# Design review: a minibinder for an iron-sulfur cluster assembly accessory protein

The target was the iron-sulfur cluster assembly accessory protein from Cytophagales.

Target sequence: MFDNLRPVSLSDRAAEEVRKIMETKNIPADYGLRVGIKGGGCGGVALLIGFDKQKDTDLAYTVAGIPVYVDKKHTMYIIGKEVDFYDGEDARGFTFVDLPAEASAQEGLPAEAEPKDVPSTTSQA

Starting binder: GPELEELVEWLIDVGYLYGMSAEAQREVRRIARSGDPDRREQIKRLIFKEAPPDMRSYRRFIDRVLQ

In silico complex, binder last:
């Protein structure tokens, strides 16, 4: 019933890259993908990604066979994001993007501008 | 109804209401159990009162699940 309410998803491209990294870097089997935030102190937060063990305060679920961990205190800041992977001429790496515009057709409540402290990508989260 | 009560418990358990005080969370639970026809709107208003400003994705998510 509430499957579509998980905080973050992975694009197919990002999931492929995560699995490759876990294999090639010998990431321990009890590690998963941590999606988190880093507070900037200017009222914005930056989204972070890395590999980590599950903690007692995590929400834990599986995406494309990958364990995903999100600290429950961060879920409200991460909801509606997708982890994608950018492979362009000048840069290569994971990015965060907003879910498709179809889900945003109900835009009547925004406080206006998107959060500004997105780590480096096209998402304006 | 019981569907709204279940949704509220899930929101709390997953951490989506993390910033709300225990008192505010109890009030959300009380409203969910009420027979009030506008209880979804009441809950949404209370959540948005407690939420950090300028959280567009979060607000869109809450609006969607409580419609």
């Amino acid at each position: 019933m509430f499957d579509n309410l998980r905080p973050v998803s992975l694009s197919d491209r990002a999931a492929e890259e995560v699995r490759k990294i876990m294999e090639t870097k010998n990431i321990p089997a009890d590690y998963g993908l941590r999606v988190g935030i880093k507070g900037g102190g200017c009222g914005g937060v930056a989204l972070l990604i890395g590999f980590d063990k599950q903690k007692d305060t995590d929400l834990a679920y599986t995406v494309a066979g990958i364990p995903v961990y999100v600290d429950k205190k961060h879920t409200m800041y991460i909801i509606g994001k997708e982890v994608d992977f950018y492979d362009g001429e000048d840069a290569r790496g994971f990015t965060f993007v907003d879910l498709p515009a179809e889900a945003s057709a109900q835009e009547g409540l925004p406080a206006e501008a998107e959060p500004k402290d997105v780590p480096s990508t096209t998402s304006q989260a | 109804g019981p569907e709204l009560e279940e949704l509220v418990e899930w929101l709390i358990d997953v951490g989506y209401l993390y910033g709300m005080s225990a008192e505010a969370q109890r009030e959300v639970r009380r409203i969910a159990r009420s027979g009030d026809p506008d209880r979804r709107e009441q809950i949404k208003r209370l959540i948005f009162k407690e939420a950090p400003p300028d959280m567009r994705s979060y607000r869109r998510f809450i609006d969607r699940v409580l419609q």

All structures and effects on binding described here were predicted by computation, and none was measured.

## Helix 1 and the adjoining loop

G15V made the binder's predicted affinity far lower than that of the starting design, which remained the baseline. Binder Gly15, in the loop just after helix 1, had made a backbone hydrogen bond to target Thr75, whereas the mutant could not be reliably placed on the target. Glycine may allow a close approach or a backbone turn that a branched side chain hinders.

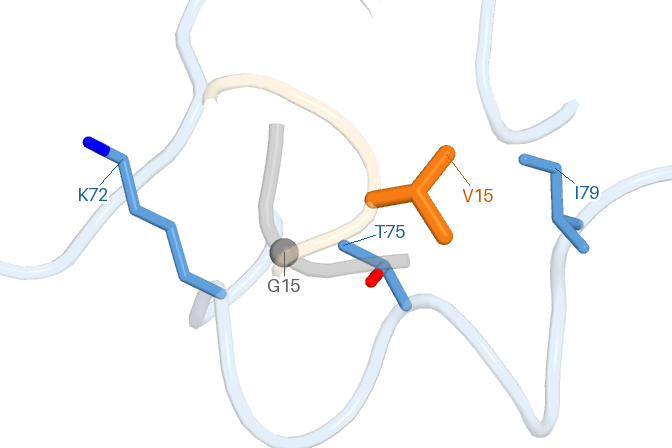
G15V is shown with the old residue in gray, the new side chain in orange, and target Lys72, Thr75 and Ile79 in blue. Each close-up shows one of several predicted models, with close polar atoms joined by dashes; some don't hold up in repeat predictions, and the text doesn't count them.

G19T was predicted to improve binding and became the baseline. Further along the same loop, binder Gly19 had only grazed target Met76, while threonine packed against it. The added side chain probably gave the flexible, nonpolar methionine a surface to rest on.

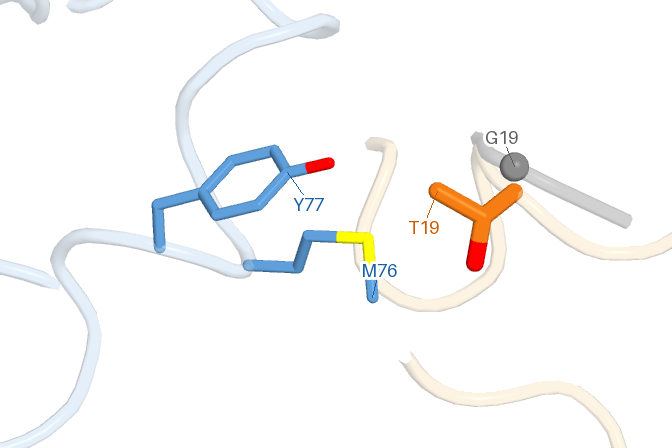
G19T is shown beside target Met76 and Tyr77.

W10A raised predicted affinity and was carried forward with G19T. Binder Trp10, on helix 1, had lain against target Phe2 and Leu5. Alanine kept only the Phe2 contact, and binder Val65 also lost its packing on Leu5. These losses do not explain the gain, although the bulky indole may have been an awkward fit.

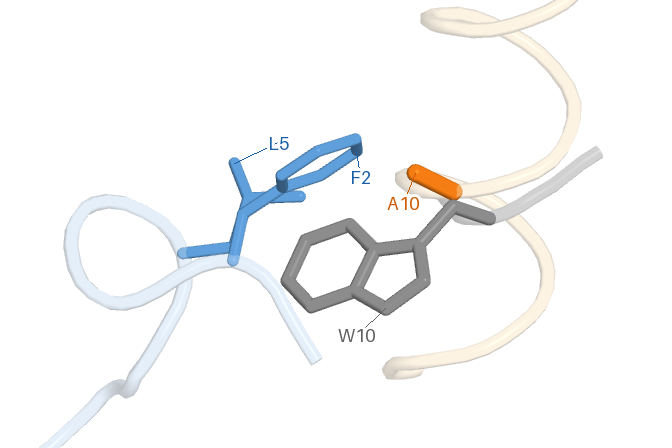
W10A is shown with target Phe2 and Leu5.

## The loop tyrosines

Y18F gave a much poorer predicted binder than the G19T+W10A baseline. Binder Tyr18 had packed against target Lys73, and no dependable binding mode emerged with phenylalanine. The mutation removed only a hydroxyl, which had no identified hydrogen bond to the target, so the contacts leave the size of the loss unexplained.

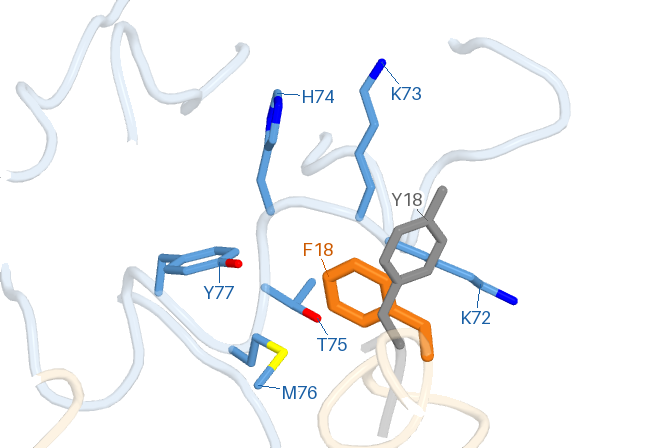
Y18F is laid onto the baseline's pose, alongside target residues Lys72 through Tyr77.

Y16K was predicted to destabilize the complex severely. Binder Tyr16 had hydrogen bonded to the backbone of target Leu5 and nestled among Leu5, Pro7, Thr75, Met76 and Ile79. The lysine mutant had no convincing position on the target. A flexible, charged chain was probably a poor substitute for a ring in these largely nonpolar surroundings.

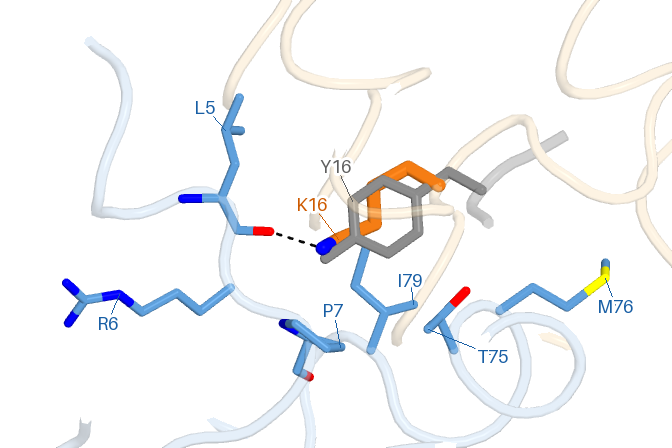
Y16K is shown among target Leu5, Pro7, Thr75, Met76 and Ile79.

Y16W lowered predicted affinity sharply and was dropped. The mutant's placement was too uncertain to say what became of the tyrosine's contacts. Tryptophan is also aromatic, but its larger ring and differently placed donor may have been unable to combine the packing with the hydrogen bond to target Leu5.

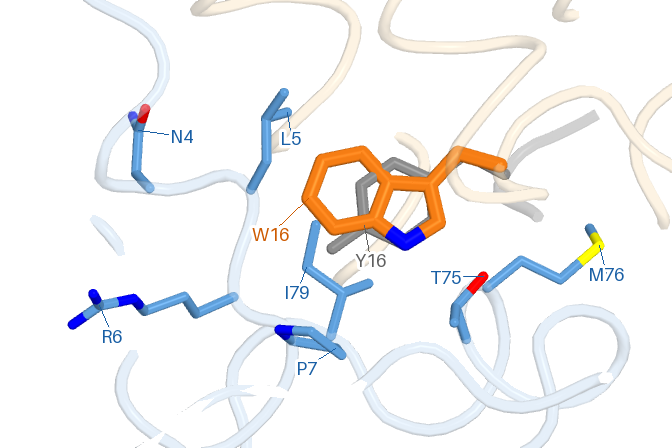
Y16W is shown with target Asn4 through Pro7, Thr75, Met76 and Ile79.

Y18I was predicted to impair binding, so the baseline kept Tyr18. Isoleucine packed against target Met76 instead of Lys73, and binder Pro52 lost its contact with target Tyr77. The new nonpolar contact apparently did not repay those losses. It is unclear why isoleucine cost less than the more conservative phenylalanine.

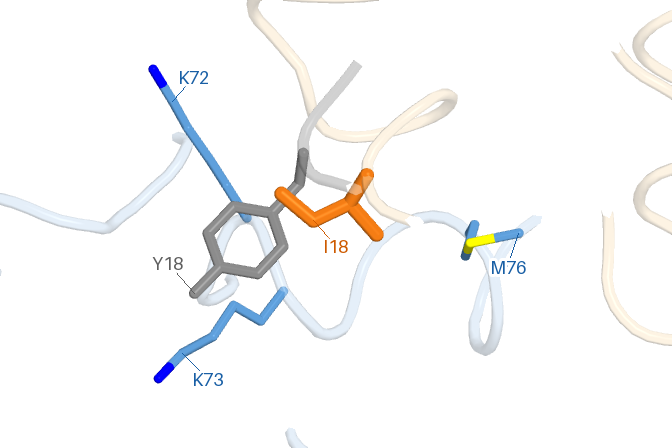
Y18I is shown near target Lys72, Lys73 and Met76.

Y16T produced a poorer predicted binder and was set aside. Threonine lost the hydrogen bond to target Leu5 and merely brushed Thr75, Met76 and Ile79. The binder shifted, and its Ser57 gained a hydrogen bond to target Asp98. Threonine seemed too short to fill the site, though as a small, neutral residue it may have been less disruptive than lysine or tryptophan.

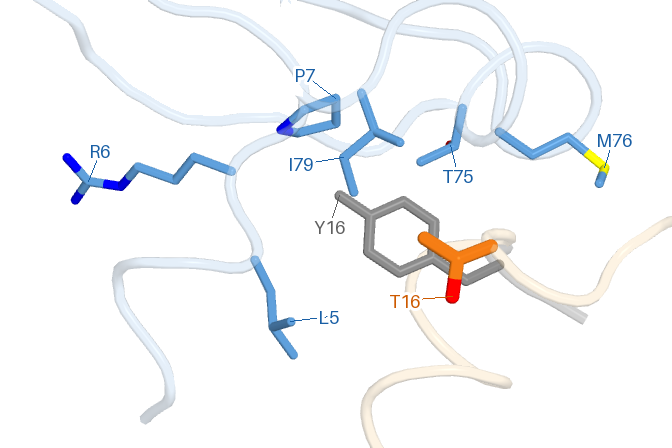
Y16T is shown against target Leu5, Pro7, Thr75, Met76 and Ile79.

## Positions facing target Leu5 and the Lys72 to Ile79 stretch

With L11F, predicted affinity fell steeply, and the baseline stayed G19T+W10A. Binder Leu11, on helix 1, had made only glancing contact with target Leu5, and the mutant yielded no trustworthy complex. The ring may have crowded the interface or disturbed the binder's own packing, but so faint a contact cannot settle the cause.

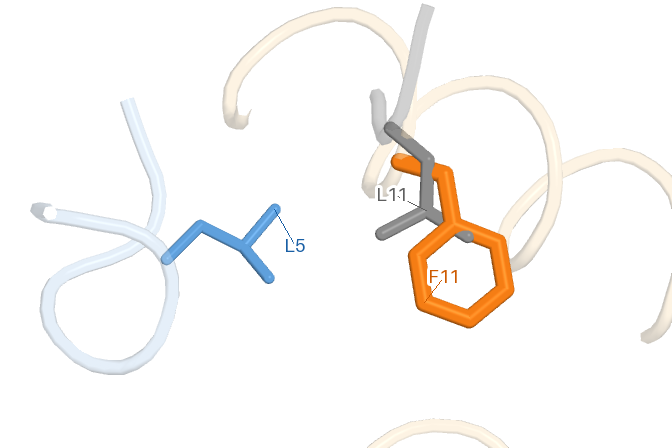
L11F is superimposed on the baseline's pose next to target Leu5.

G15N was predicted to impair binding greatly. In this baseline, binder Gly15 only skimmed target Lys72, Thr75 and Met76, yet with asparagine the binder could not be positioned reliably. Asparagine tolerates many of the turn conformations open to glycine, so this result, together with that of valine, suggested a lack of room for a side chain.

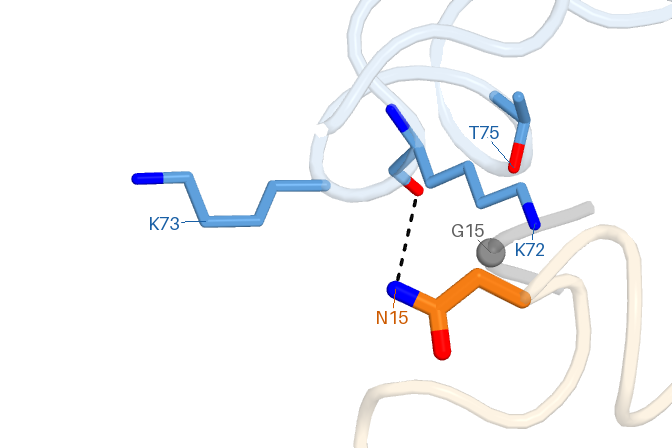
G15N is shown beside target Lys72, Lys73 and Thr75.

S57W made a far poorer predicted binder and was not kept. Binder Ser57, on helix 4, had been just within reach of target Ile79, and the mutant's binding mode was unresolved. Replacing a small polar residue with the largest aromatic may have obstructed the helix's approach to the target.

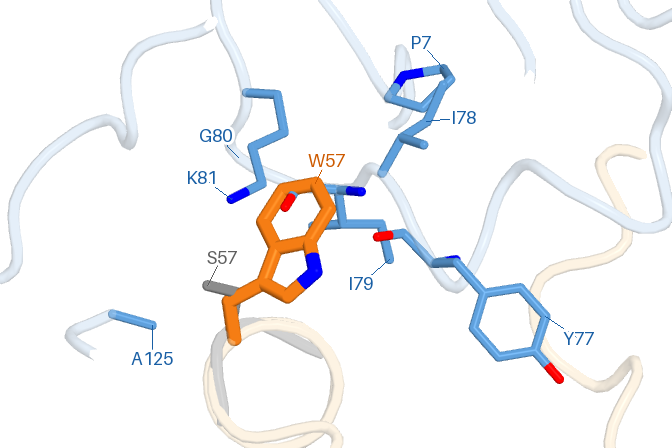
S57W is laid onto the baseline's pose near target Pro7 and Tyr77 through Lys81.

P52F was predicted to destabilize the complex strongly, leaving the baseline unchanged. Binder Pro52, in the loop before helix 4, had rested against target Tyr77, and no credible arrangement emerged with phenylalanine. Proline is compact and restrains the backbone, and either property could have mattered.

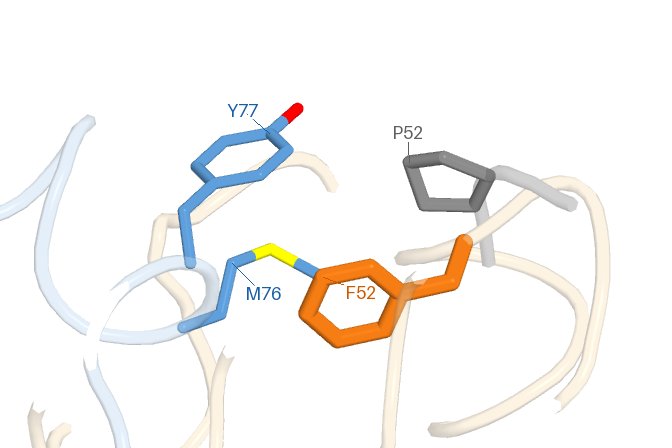
P52F is overlaid on the baseline's pose with target Met76 and Tyr77.

## The target's N-terminal segment and binder helix 4

With A10F, predicted affinity rose, and the mutant became the baseline, retaining Thr19. Binder Ala10 had packed only against target Phe2, whereas phenylalanine reached Phe2, Leu5 and Arg6. Binder Glu6 gained packing on Phe2 and binder Val65 regained it on Leu5, although binder Tyr16 stopped packing on Leu5. Since alanine had outperformed tryptophan, shape probably mattered more than bulk, with a single ring covering this patch more comfortably than an indole.

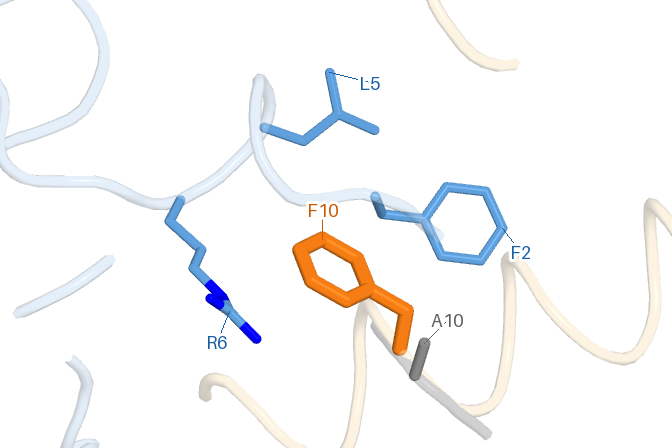
A10F is shown with target Phe2, Leu5 and Arg6.

Y58W left predicted affinity far below that of the new baseline. Binder Tyr58, on helix 4, had packed against target Met76 and Ile79, while the mutant's place on the target was uncertain. The wider indole may not have fitted against these nonpolar side chains.

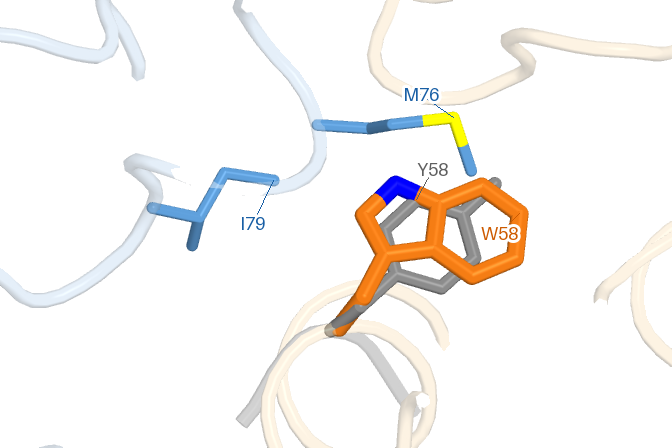
Y58W is superimposed on the baseline's pose beside target Met76 and Ile79.

Y16W, now made with Phe10 present, was again predicted to impair binding severely. Binder Tyr16 had kept its hydrogen bond to the target's Leu5 backbone and its packing on Pro7, Thr75 and Ile79. Tryptophan gave no reliable complex, suggesting a local mismatch that the change at position 10 did not relieve.

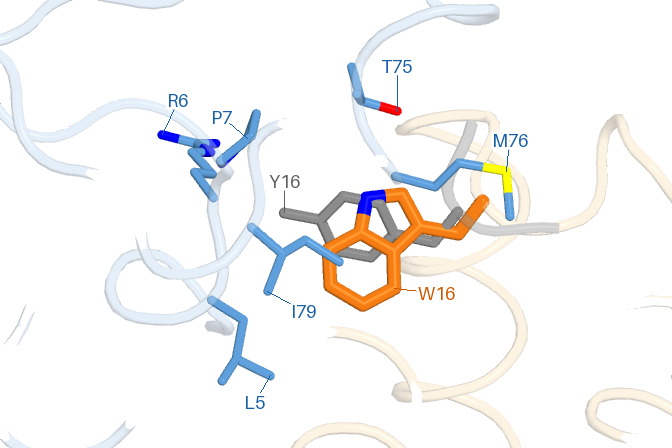
Y16W is laid onto the baseline's pose among target Leu5, Pro7, Thr75, Met76 and Ile79.

V65I left predicted affinity about the same and was not adopted. Binder Val65, on helix 4, had packed against target Leu5, which isoleucine touched only lightly. That contact therefore seemed to contribute little.

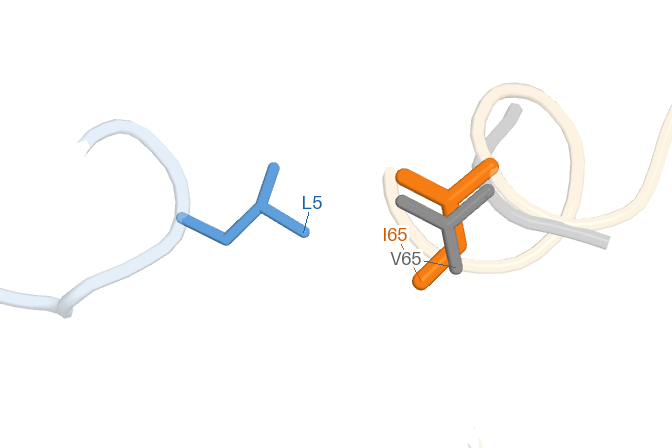
V65I is shown next to target Leu5.

## The interface as a whole

The best design was W10F+G19T relative to the starting binder, with Phe10 reached by way of alanine. Its predicted affinity was far higher than at the start, and its interface was modelled with confidence.

Final binder: GPELEELVEFLIDVGYLYTMSAEAQREVRRIARSGDPDRREQIKRLIFKEAPPDMRSYRRFIDRVLQ

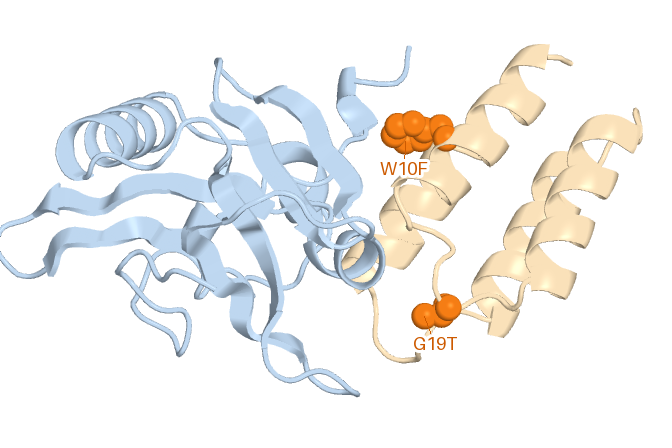
The whole final complex is shown with the target in pale blue, the binder in pale orange, and the side chains changed by W10F+G19T as orange spheres.

The predictions favored a binder that covered two mostly nonpolar parts of the target, one around Phe2 and Leu5 and the other around Met76, Tyr77 and Ile79. Phenylalanine was the best residue tried at binder position 10 for the first, and threonine was preferred to glycine at position 19 for the second. Binder Tyr16 linked these regions through ring packing and a hydrogen bond to the target backbone, and no replacement tried matched it.

They also favored keeping glycine at binder position 15, tyrosine at 18 and 58, leucine at 11, proline at 52 and the small serine at 57, while position 65 accepted valine or isoleucine. Other contacts went untested, including binder Asp13's salt bridge with target Lys72, binder Val14's backbone hydrogen bond to target Thr75, and binder Met55's packing on target Met76 and Tyr77.

The predictions argued against adding a side chain at binder position 15, exchanging the interface tyrosines even for other aromatics, and putting large rings at 11, 52 or 57. Tryptophan was disfavored wherever it was compared, so this target appeared to prefer closely fitted side chains to added bulk.